The surface this antibody Fv covers is mostly loops, with a few strand residues, and it mixes exposed hydrophobic side chains with acidic and basic ones. It belongs to the ferredoxin component of carbazole 1,9a-dioxygenase from Sphingomonadales. All structures and binding effects described here are computed, not measured.

Target sequence: MTRHRLATLDDVPETGSKAFDVDGRSVLVCRSSAGVFAIENMCSHAYALLEGGKVKGPYIFCPLHGIRFNMRDGTPNGTLTKKPIAVYETELIGDEIYADIPND

Starting Fv: VH: QVQLVQSGAEVKKPGASVKVSCKGSGYTSTKPTIHWVRQAPGQRLEWIGEIDFQYGETKYNQKFKGRVTLTVDISASTAYMELSSLRSEDTAVYYCARMEFISREFLFSIWGQGTLVTVSS VL: DVVMTQSPLSLPVTPGEPASISCRSSQSPLNKYGNKNINWYLQKPGQSPQLLIYGVSNRFSGVPDRFSGSGSGTDFTLKISRVEAEDVGVYYCMQVLPNSITFGQGTKVEIK

Computed backbone of the complex, before any changes:
Amino acid sequence: MTRHRLATLDDVPETGSKAFDVDGRSVLVCRSSAGVFAIENMCSHAYALLEGGKVKGPYIFCPLHGIRFNMRDGTPNGTLTKKPIAVYETELIGDEIYADIPND
Amino acid sequence: QVQLVQSGAEVKKPGASVKVSCKGSGYTSTKPTIHWVRQAPGQRLEWIGEIDFQYGETKYNQKFKGRVTLTVDISASTAYMELSSLRSEDTAVYYCARMEFISREFLFSIWGQGTLVTVSS
Amino acid sequence: DVVMTQSPLSLPVTPGEPASISCRSSQSPLNKYGNKNINWYLQKPGQSPQLLIYGVSNRFSGVPDRFSGSGSGTDFTLKISRVEAEDVGVYYCMQVLPNSITFGQGTKVEIK
Repeated sequence: MTRHRLATLDDVPETGSKAFDVDGRSVLVCRSSAGVFAIENMCSHAYALLEGGKVKGPYIFCPLHGIRFNMRDGTPNGTLTKKPIAVYETELIGDEIYADIPND
Repeated sequence: QVQLVQSGAEVKKPGASVKVSCKGSGYTSTKPTIHWVRQAPGQRLEWIGEIDFQYGETKYNQKFKGRVTLTVDISASTAYMELSSLRSEDTAVYYCARMEFISREFLFSIWGQGTLVTVSS
Repeated sequence: DVVMTQSPLSLPVTPGEPASISCRSSQSPLNKYGNKNINWYLQKPGQSPQLLIYGVSNRFSGVPDRFSGSGSGTDFTLKISRVEAEDVGVYYCMQVLPNSITFGQGTKVEIK
């Protein structure tokens, strides 16, 4: 795990997401009324990006099949998959967003 | 450093089954998806299916659904492809490959060496 | 299903000359981020496929800069600016869409 400075709050829509490339890893930073989250930018069910999916509270919805992922623990809802998405521990220091990203 | 090493060539009769292994070595992600691809003589590469190592979730090309079974042994870092009810047109080199997600793109950067399966009457 | 169609299927080349291989998909991108998931592989004689280009135009690590990819919509191209003897083999385009992974027929490149 290495802590990375990803963005400032203004770089990410207040209710929405933006992807950032961290050493070849696509990290999706999401903002909503529930806070700021950092997750992997890939749906666990299909070859689809999560970027552009609806963000509501602690949840993001895959644009392809609408699978709901909890951005706190990565868990999906429903029966299409049991595979979670990766969730990266985030910290907001002032307006700067940090996340702990695996080293491989 | 990461390698996929497959089991050796097999000769089978029509109607039999074959099980090909694909062992990963070196550092592996906790989320690797192993894909299976075949190449019949003079034919294009053809995707067979995929399996998630941690959860065992599978997807199959509809052409092979019902005849192919993908499994994993996590402790052995090994994936398996079993193809049943073999026919002469199943004669092919069978590859395993690892799908990677780099900078928003999906790609096969790591391939096994291939396993020739010959089906002859 | 997405069909990938390559042209030409056979490409005899003289070392030092350029080469160009085209690939056409039967289906355009499905999402607003554009489907850029076109990859090119080289299968040298007796070997497994090796990745050359991913995401239409990105060279994979260790791939010489004489290889380049381009394209948009449904039409994609792999170019070799100066063919070398080690470049012989069969070239495949591949697409990844959310529900589909398919390869082109292959283009056999050989020294004439």

Antibody residues carry H: or L: for the heavy or light chain and are numbered sequentially along each; residues without a prefix are the target's. At the start, both chains surround Y47, which hydrogen-bonds to H:H35 and H:E50. CDR-H2 lies along T81 to P84, and CDR-H3 covers M42 and L49. Each variant is compared with the parent sequence, meaning the best design so far.

H:F101→R/L:N31→Y ranks better and becomes the parent sequence. In CDR-H3, the phenylalanine rests against S26, N41, M42 and L49; arginine keeps the M42 contact and adds a salt bridge to E40. Its long stem and charged tip plausibly suit a hydrophobic patch with an acid at its edge. Position L:31, in CDR-L1, has no lasting contact either way, but the pairing prevents crediting one edit.

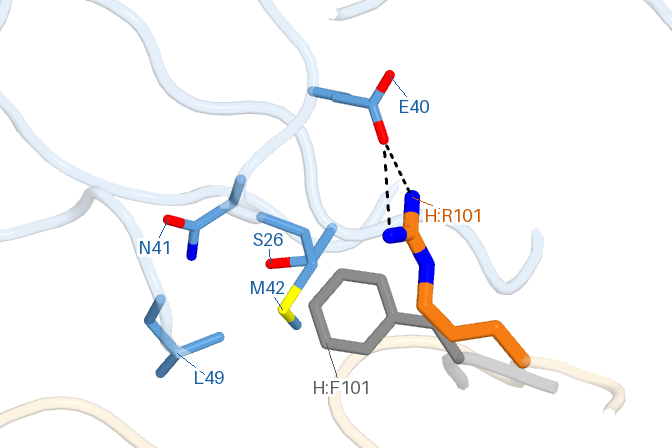
H:F101→R near E40 and M42, with the old side chain gray, the new one orange and target residues blue. Here and below, any dashes link polar atoms that lie close in one sampled model; the text goes by what most predictions agree on, which may be fewer bonds.

H:R101→M/H:F108→L is predicted to be harmless but no help, so the parent sequence stays. Methionine still lies against M42 and gives up the E40 salt bridge, while H:108, also in CDR-H3, stays off the target. Either that bridge is dispensable or something compensates, perhaps the new packing of L:Y33 against E51 and G52.

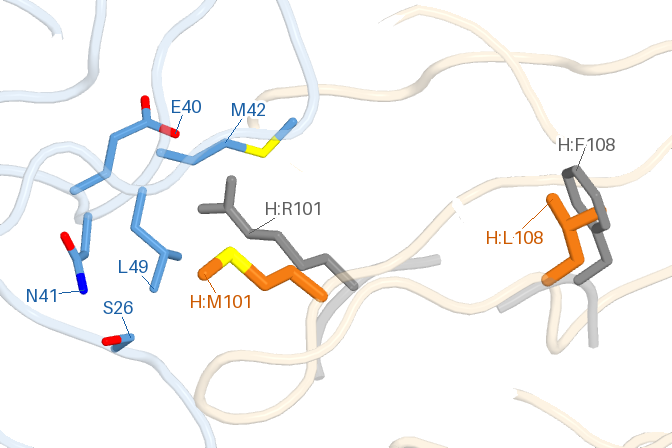
H:R101→M/H:F108→L with S26, E40, N41, M42 and L49.

L:G34→F/L:L97→G ranks about level and is not kept. In CDR-L1, a glycine that grazes L49 becomes a ring resting on A48 and L64, while L:P98 loses its own L64 contact, so one contact may simply replace another. Position L:97, in CDR-L3, only brushes Y47 in either form.

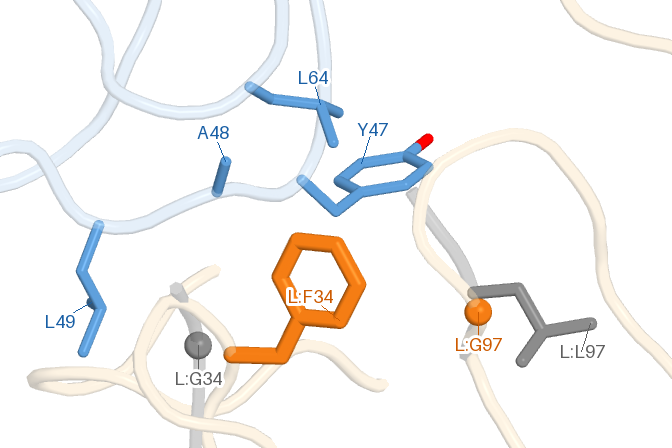
L:G34→F/L:L97→G with Y47, A48, L49 and L64.

H:E50→S/L:V96→P is predicted to bind far more weakly. The CDR-H2 glutamate and CDR-L3 valine both touch Y47, and neither replacement does. Y47 also loses its hydrogen bonds to H:H35 and the L:P98 backbone, along with its contact with H:M99. The pocket around this tyrosine appears to loosen as a unit.

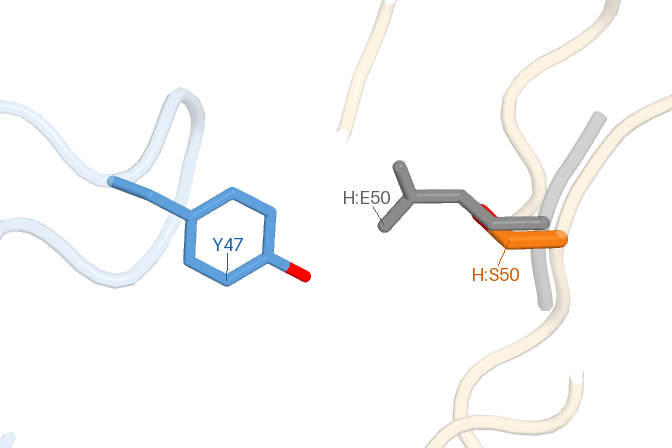
H:E50→S beside Y47.

L:Y33→R/L:P98→L is inferior by the score. The CDR-L1 tyrosine makes a backbone hydrogen bond with L49 and leans on P63 and L64, whereas arginine merely skims E51 and G52. Leucine in CDR-L3 preserves the proline's backbone bond to Y47 and its L64 contact, making the loss of the tyrosine the likelier cause.

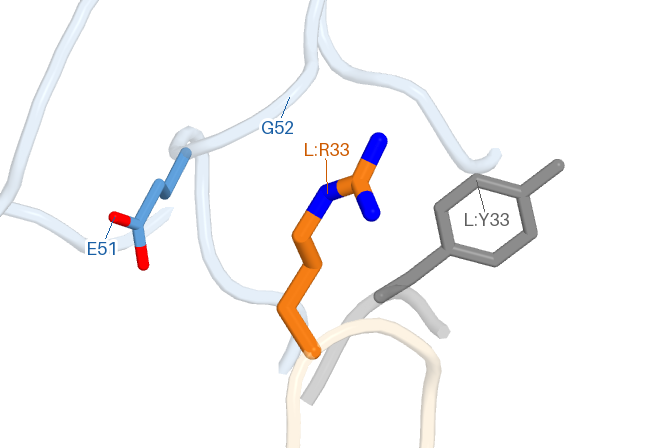
L:Y33→R near E51 and G52, with the old binder laid onto the new pose.

H:P32→I/L:N99→D is predicted to be helpful, and both edits carry forward. Position H:32, in CDR-H1, has no stable contact before or after. In CDR-L3, aspartate lightly touches H45, A46 and H65 as asparagine does, and also L64. Elsewhere, H:K31 gains a salt bridge to E40, H:Y55 meets K82 and H:K59 meets H45. Removing a rigid proline may let the adjacent lysine reach E40, though neither edit is tested alone.

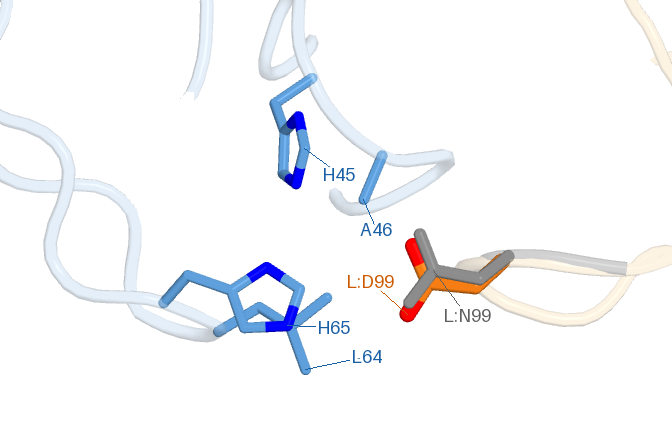
L:N99→D with H45, A46, L64 and H65.

H:E50→G/L:N35→Y ranks far worse than the new parent sequence. Glycine has no side chain to accept a hydrogen bond from Y47, and H:H35 stops packing against that ring. The H:K31 bridge goes too. In CDR-L1, L:35 stays marginal, grazing L49 but no longer M42. Both variants lacking H:E50 fall steeply, which suggests its carboxylate helps hold Y47.

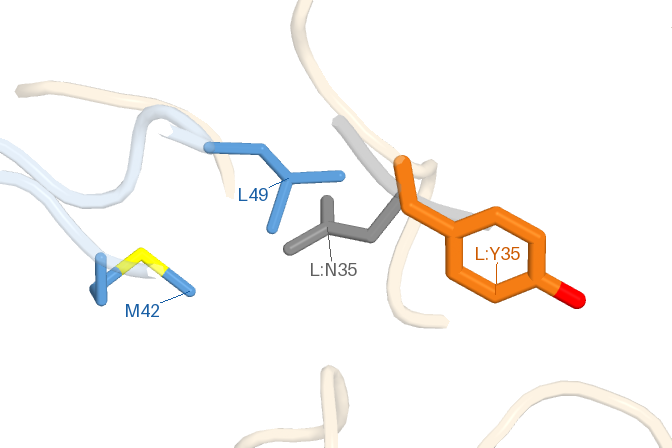
L:N35→Y near M42 and L49.

With H:R101→M/L:G34→N, the Fv is predicted to bind more weakly. Methionine again keeps M42 and loses E40, while asparagine adds a hydrogen bond to the Y47 backbone. Since the same methionine is tolerated in an earlier pair, the lost bridge is an incomplete explanation; the partner edit or the changed parent sequence may matter.

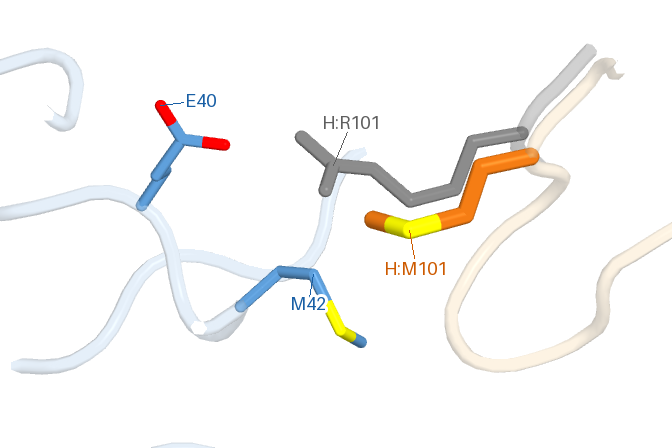
H:R101→M beside E40 and M42.

H:L107→F is superior by the score and joins the parent sequence. Neither side chain at this CDR-H3 position holds a contact with the target, so contacts do not explain the gain. The ring might brace the loop from within the antibody.

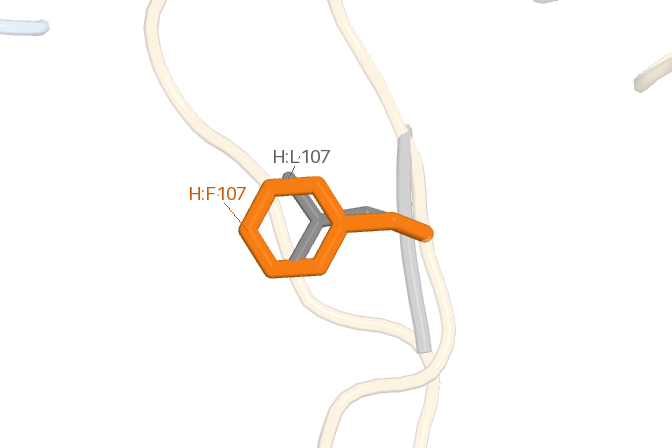
H:L107→F, with no target residue close enough to draw.

H:R104→W is predicted to be very harmful. Both residues lie against L49 from CDR-H3, but L:P98, on the other chain, trades its backbone hydrogen bond to Y47 for simple packing. The bulky indole may shift the pose. It also removes a positive charge near E51, the arginine's salt-bridge partner in the starting design.

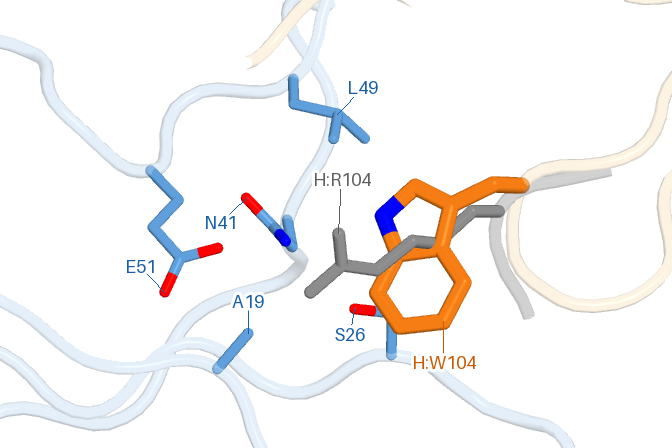
H:R104→W with A19, S26, N41, L49 and E51.

L:L30→P/L:D99→T leaves the ranking essentially unchanged, and the parent sequence stands. Position L:30, in CDR-L1, stays clear of the target. Threonine retains faint contact with A46 and H65 while losing H45 and L64, so a negative charge at L:99 does not seem essential.

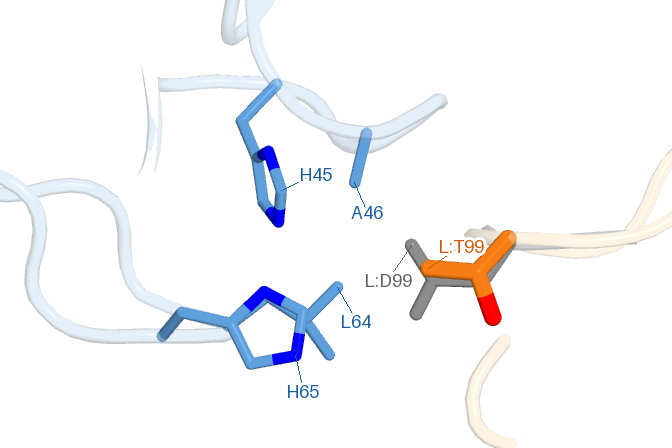
L:D99→T with H45, A46, L64 and H65.

H:T33→I is predicted to be neutral and is not adopted. The larger CDR-H1 side chain brushes K83 as well as Y47, and H:D52 gains a salt bridge to K83. An added charge pair need not improve a design, perhaps because both charges must shed water to form it.

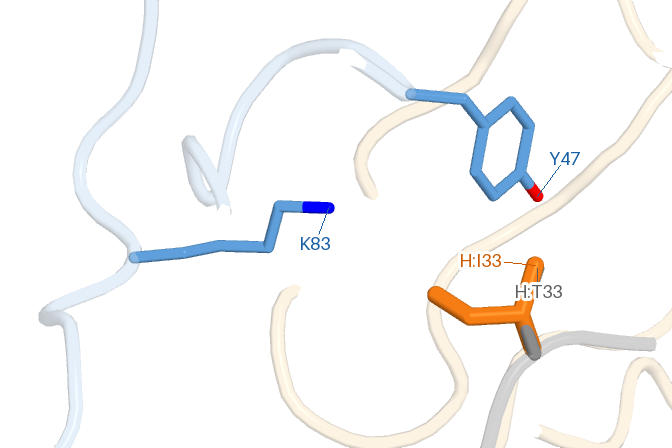
H:T33→I near Y47 and K83.

H:D52→Q/H:M99→Y is far inferior by the score. In the parent sequence, the CDR-H2 aspartate sits against K83 and the CDR-H3 methionine against Y47. The variant cannot be placed reliably on the target, so its contacts are unknown. Crowding of the Y47 pocket and loss of an acid beside a lysine are both possible causes.

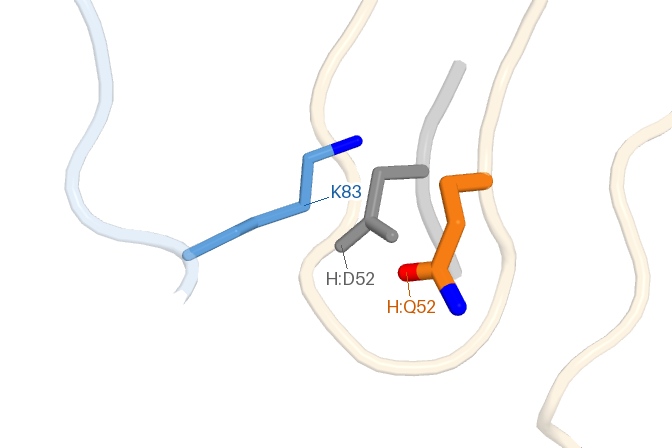
H:D52→Q beside K83.

For H:E57→D/L:Y33→L, predicted binding is much weaker. The CDR-H2 glutamate touches T81 and K83 and hydrogen-bonds to T81 and the K82 backbone. Aspartate, one carbon shorter, reaches only T81. H:Y55 also loses K82, and H:K31 loses E40. Leucine preserves the L:33 contacts with L49 and P63, so suspicion falls on the shortened acid.

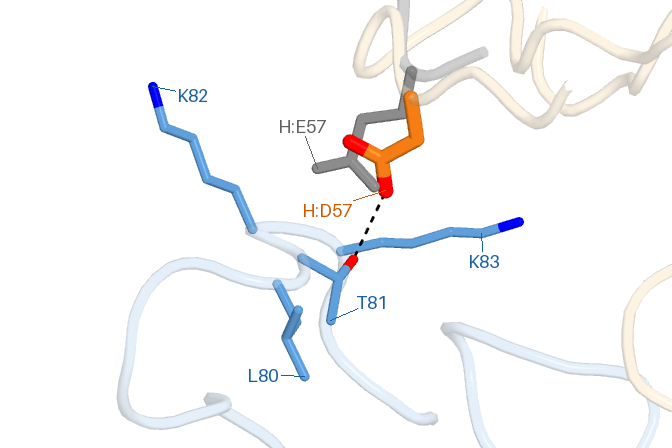
H:E57→D with L80, T81, K82 and K83.

H:E57→T ranks far worse. Threonine makes no lasting contact, the H:K31 bridge disappears, and a new one between H:D52 and K83 does not make up the loss. This single edit isolates the position. Together with the aspartate variant, it suggests that glutamate's reach matters and that charge alone is insufficient.

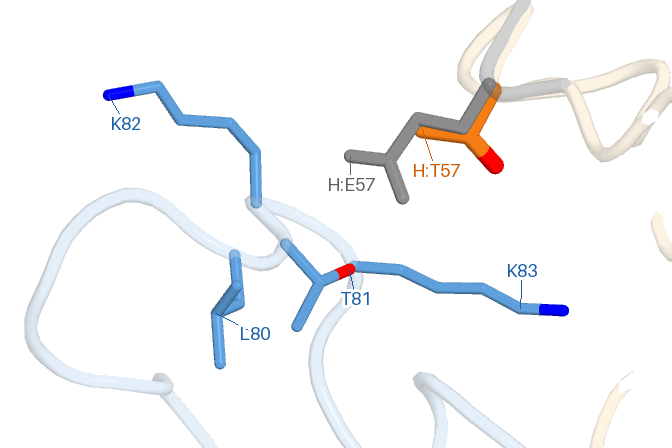
H:E57→T with L80, T81, K82 and K83.

H:Y55→E/H:R101→K is predicted to be strongly harmful. The CDR-H2 tyrosine lies across K82, K83 and P84, while the arginine engages E40, M42 and the N41 backbone. No dependable model of the new complex emerges. Glutamate lacks a flat ring and lysine offers fewer hydrogen bonds than arginine, so either edit could contribute.

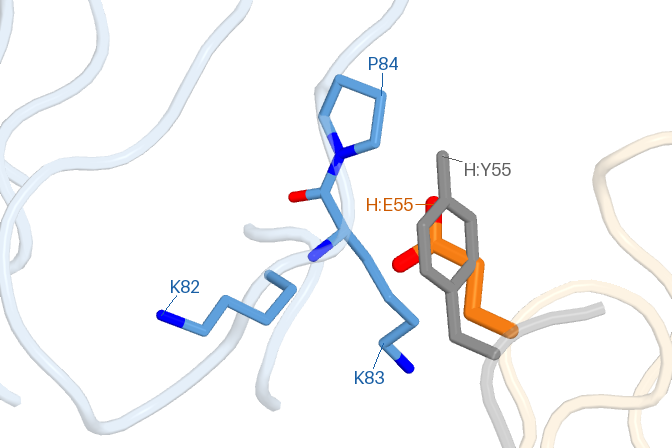
H:Y55→E near K82, K83 and P84, with the variant laid onto the earlier design's pose.

H:T33→S/H:Y55→D ranks much worse. Its binding mode is also too uncertain to read. H:T33 only grazes Y47, so the tyrosine is the likelier loss. Although two lysines are nearby, both variants with an acid at H:55 fare badly, suggesting that the lysine stems and P84 favor a broad ring over an opposite charge.

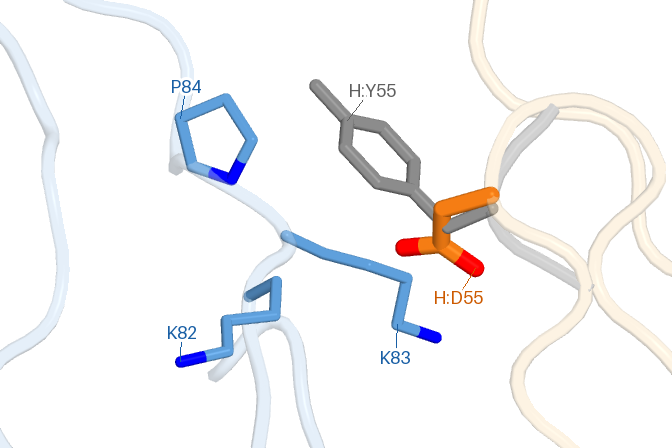
H:Y55→D near K82, K83 and P84, with the variant laid onto the earlier design's pose.

The best design overall carries H:P32→I/H:F101→R/H:L107→F/L:N31→Y/L:N99→D. It ranks far better than the starting Fv, and its interface is modelled with confidence.

Final Fv: VH: QVQLVQSGAEVKKPGASVKVSCKGSGYTSTKITIHWVRQAPGQRLEWIGEIDFQYGETKYNQKFKGRVTLTVDISASTAYMELSSLRSEDTAVYYCARMERISREFFFSIWGQGTLVTVSS VL: DVVMTQSPLSLPVTPGEPASISCRSSQSPLYKYGNKNINWYLQKPGQSPQLLIYGVSNRFSGVPDRFSGSGSGTDFTLKISRVEAEDVGVYYCMQVLPDSITFGQGTKVEIK

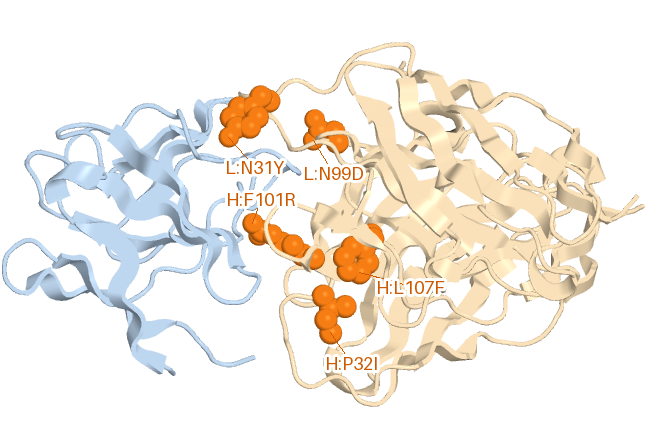
The whole final complex, with the target pale blue, the binder pale orange and side chains that differ from the start as orange spheres.

The predictions favor a binder that encloses Y47, with hydrogen bonds from H:E50 and H:H35, hydrophobic walls from H:M99, H:F106 and L:V96, and a backbone bond from L:98. Along T81 to P84, they favor a full-length glutamate at H:57 and an aromatic ring at H:55, with H:D52 beside K83.

Around E40 and M42, the preferred design offers H:K31 and H:R101, although the need for that arginine is less certain. It also keeps H:R104 against L49, a residue at L:33 that can rest on P63, and phenylalanine at H:107, outside direct contact. The changes to avoid are shortening H:E50 or H:E57, putting an acid at H:55, placing tryptophan at H:104 and, more tentatively, enlarging H:M99 or placing arginine at L:33.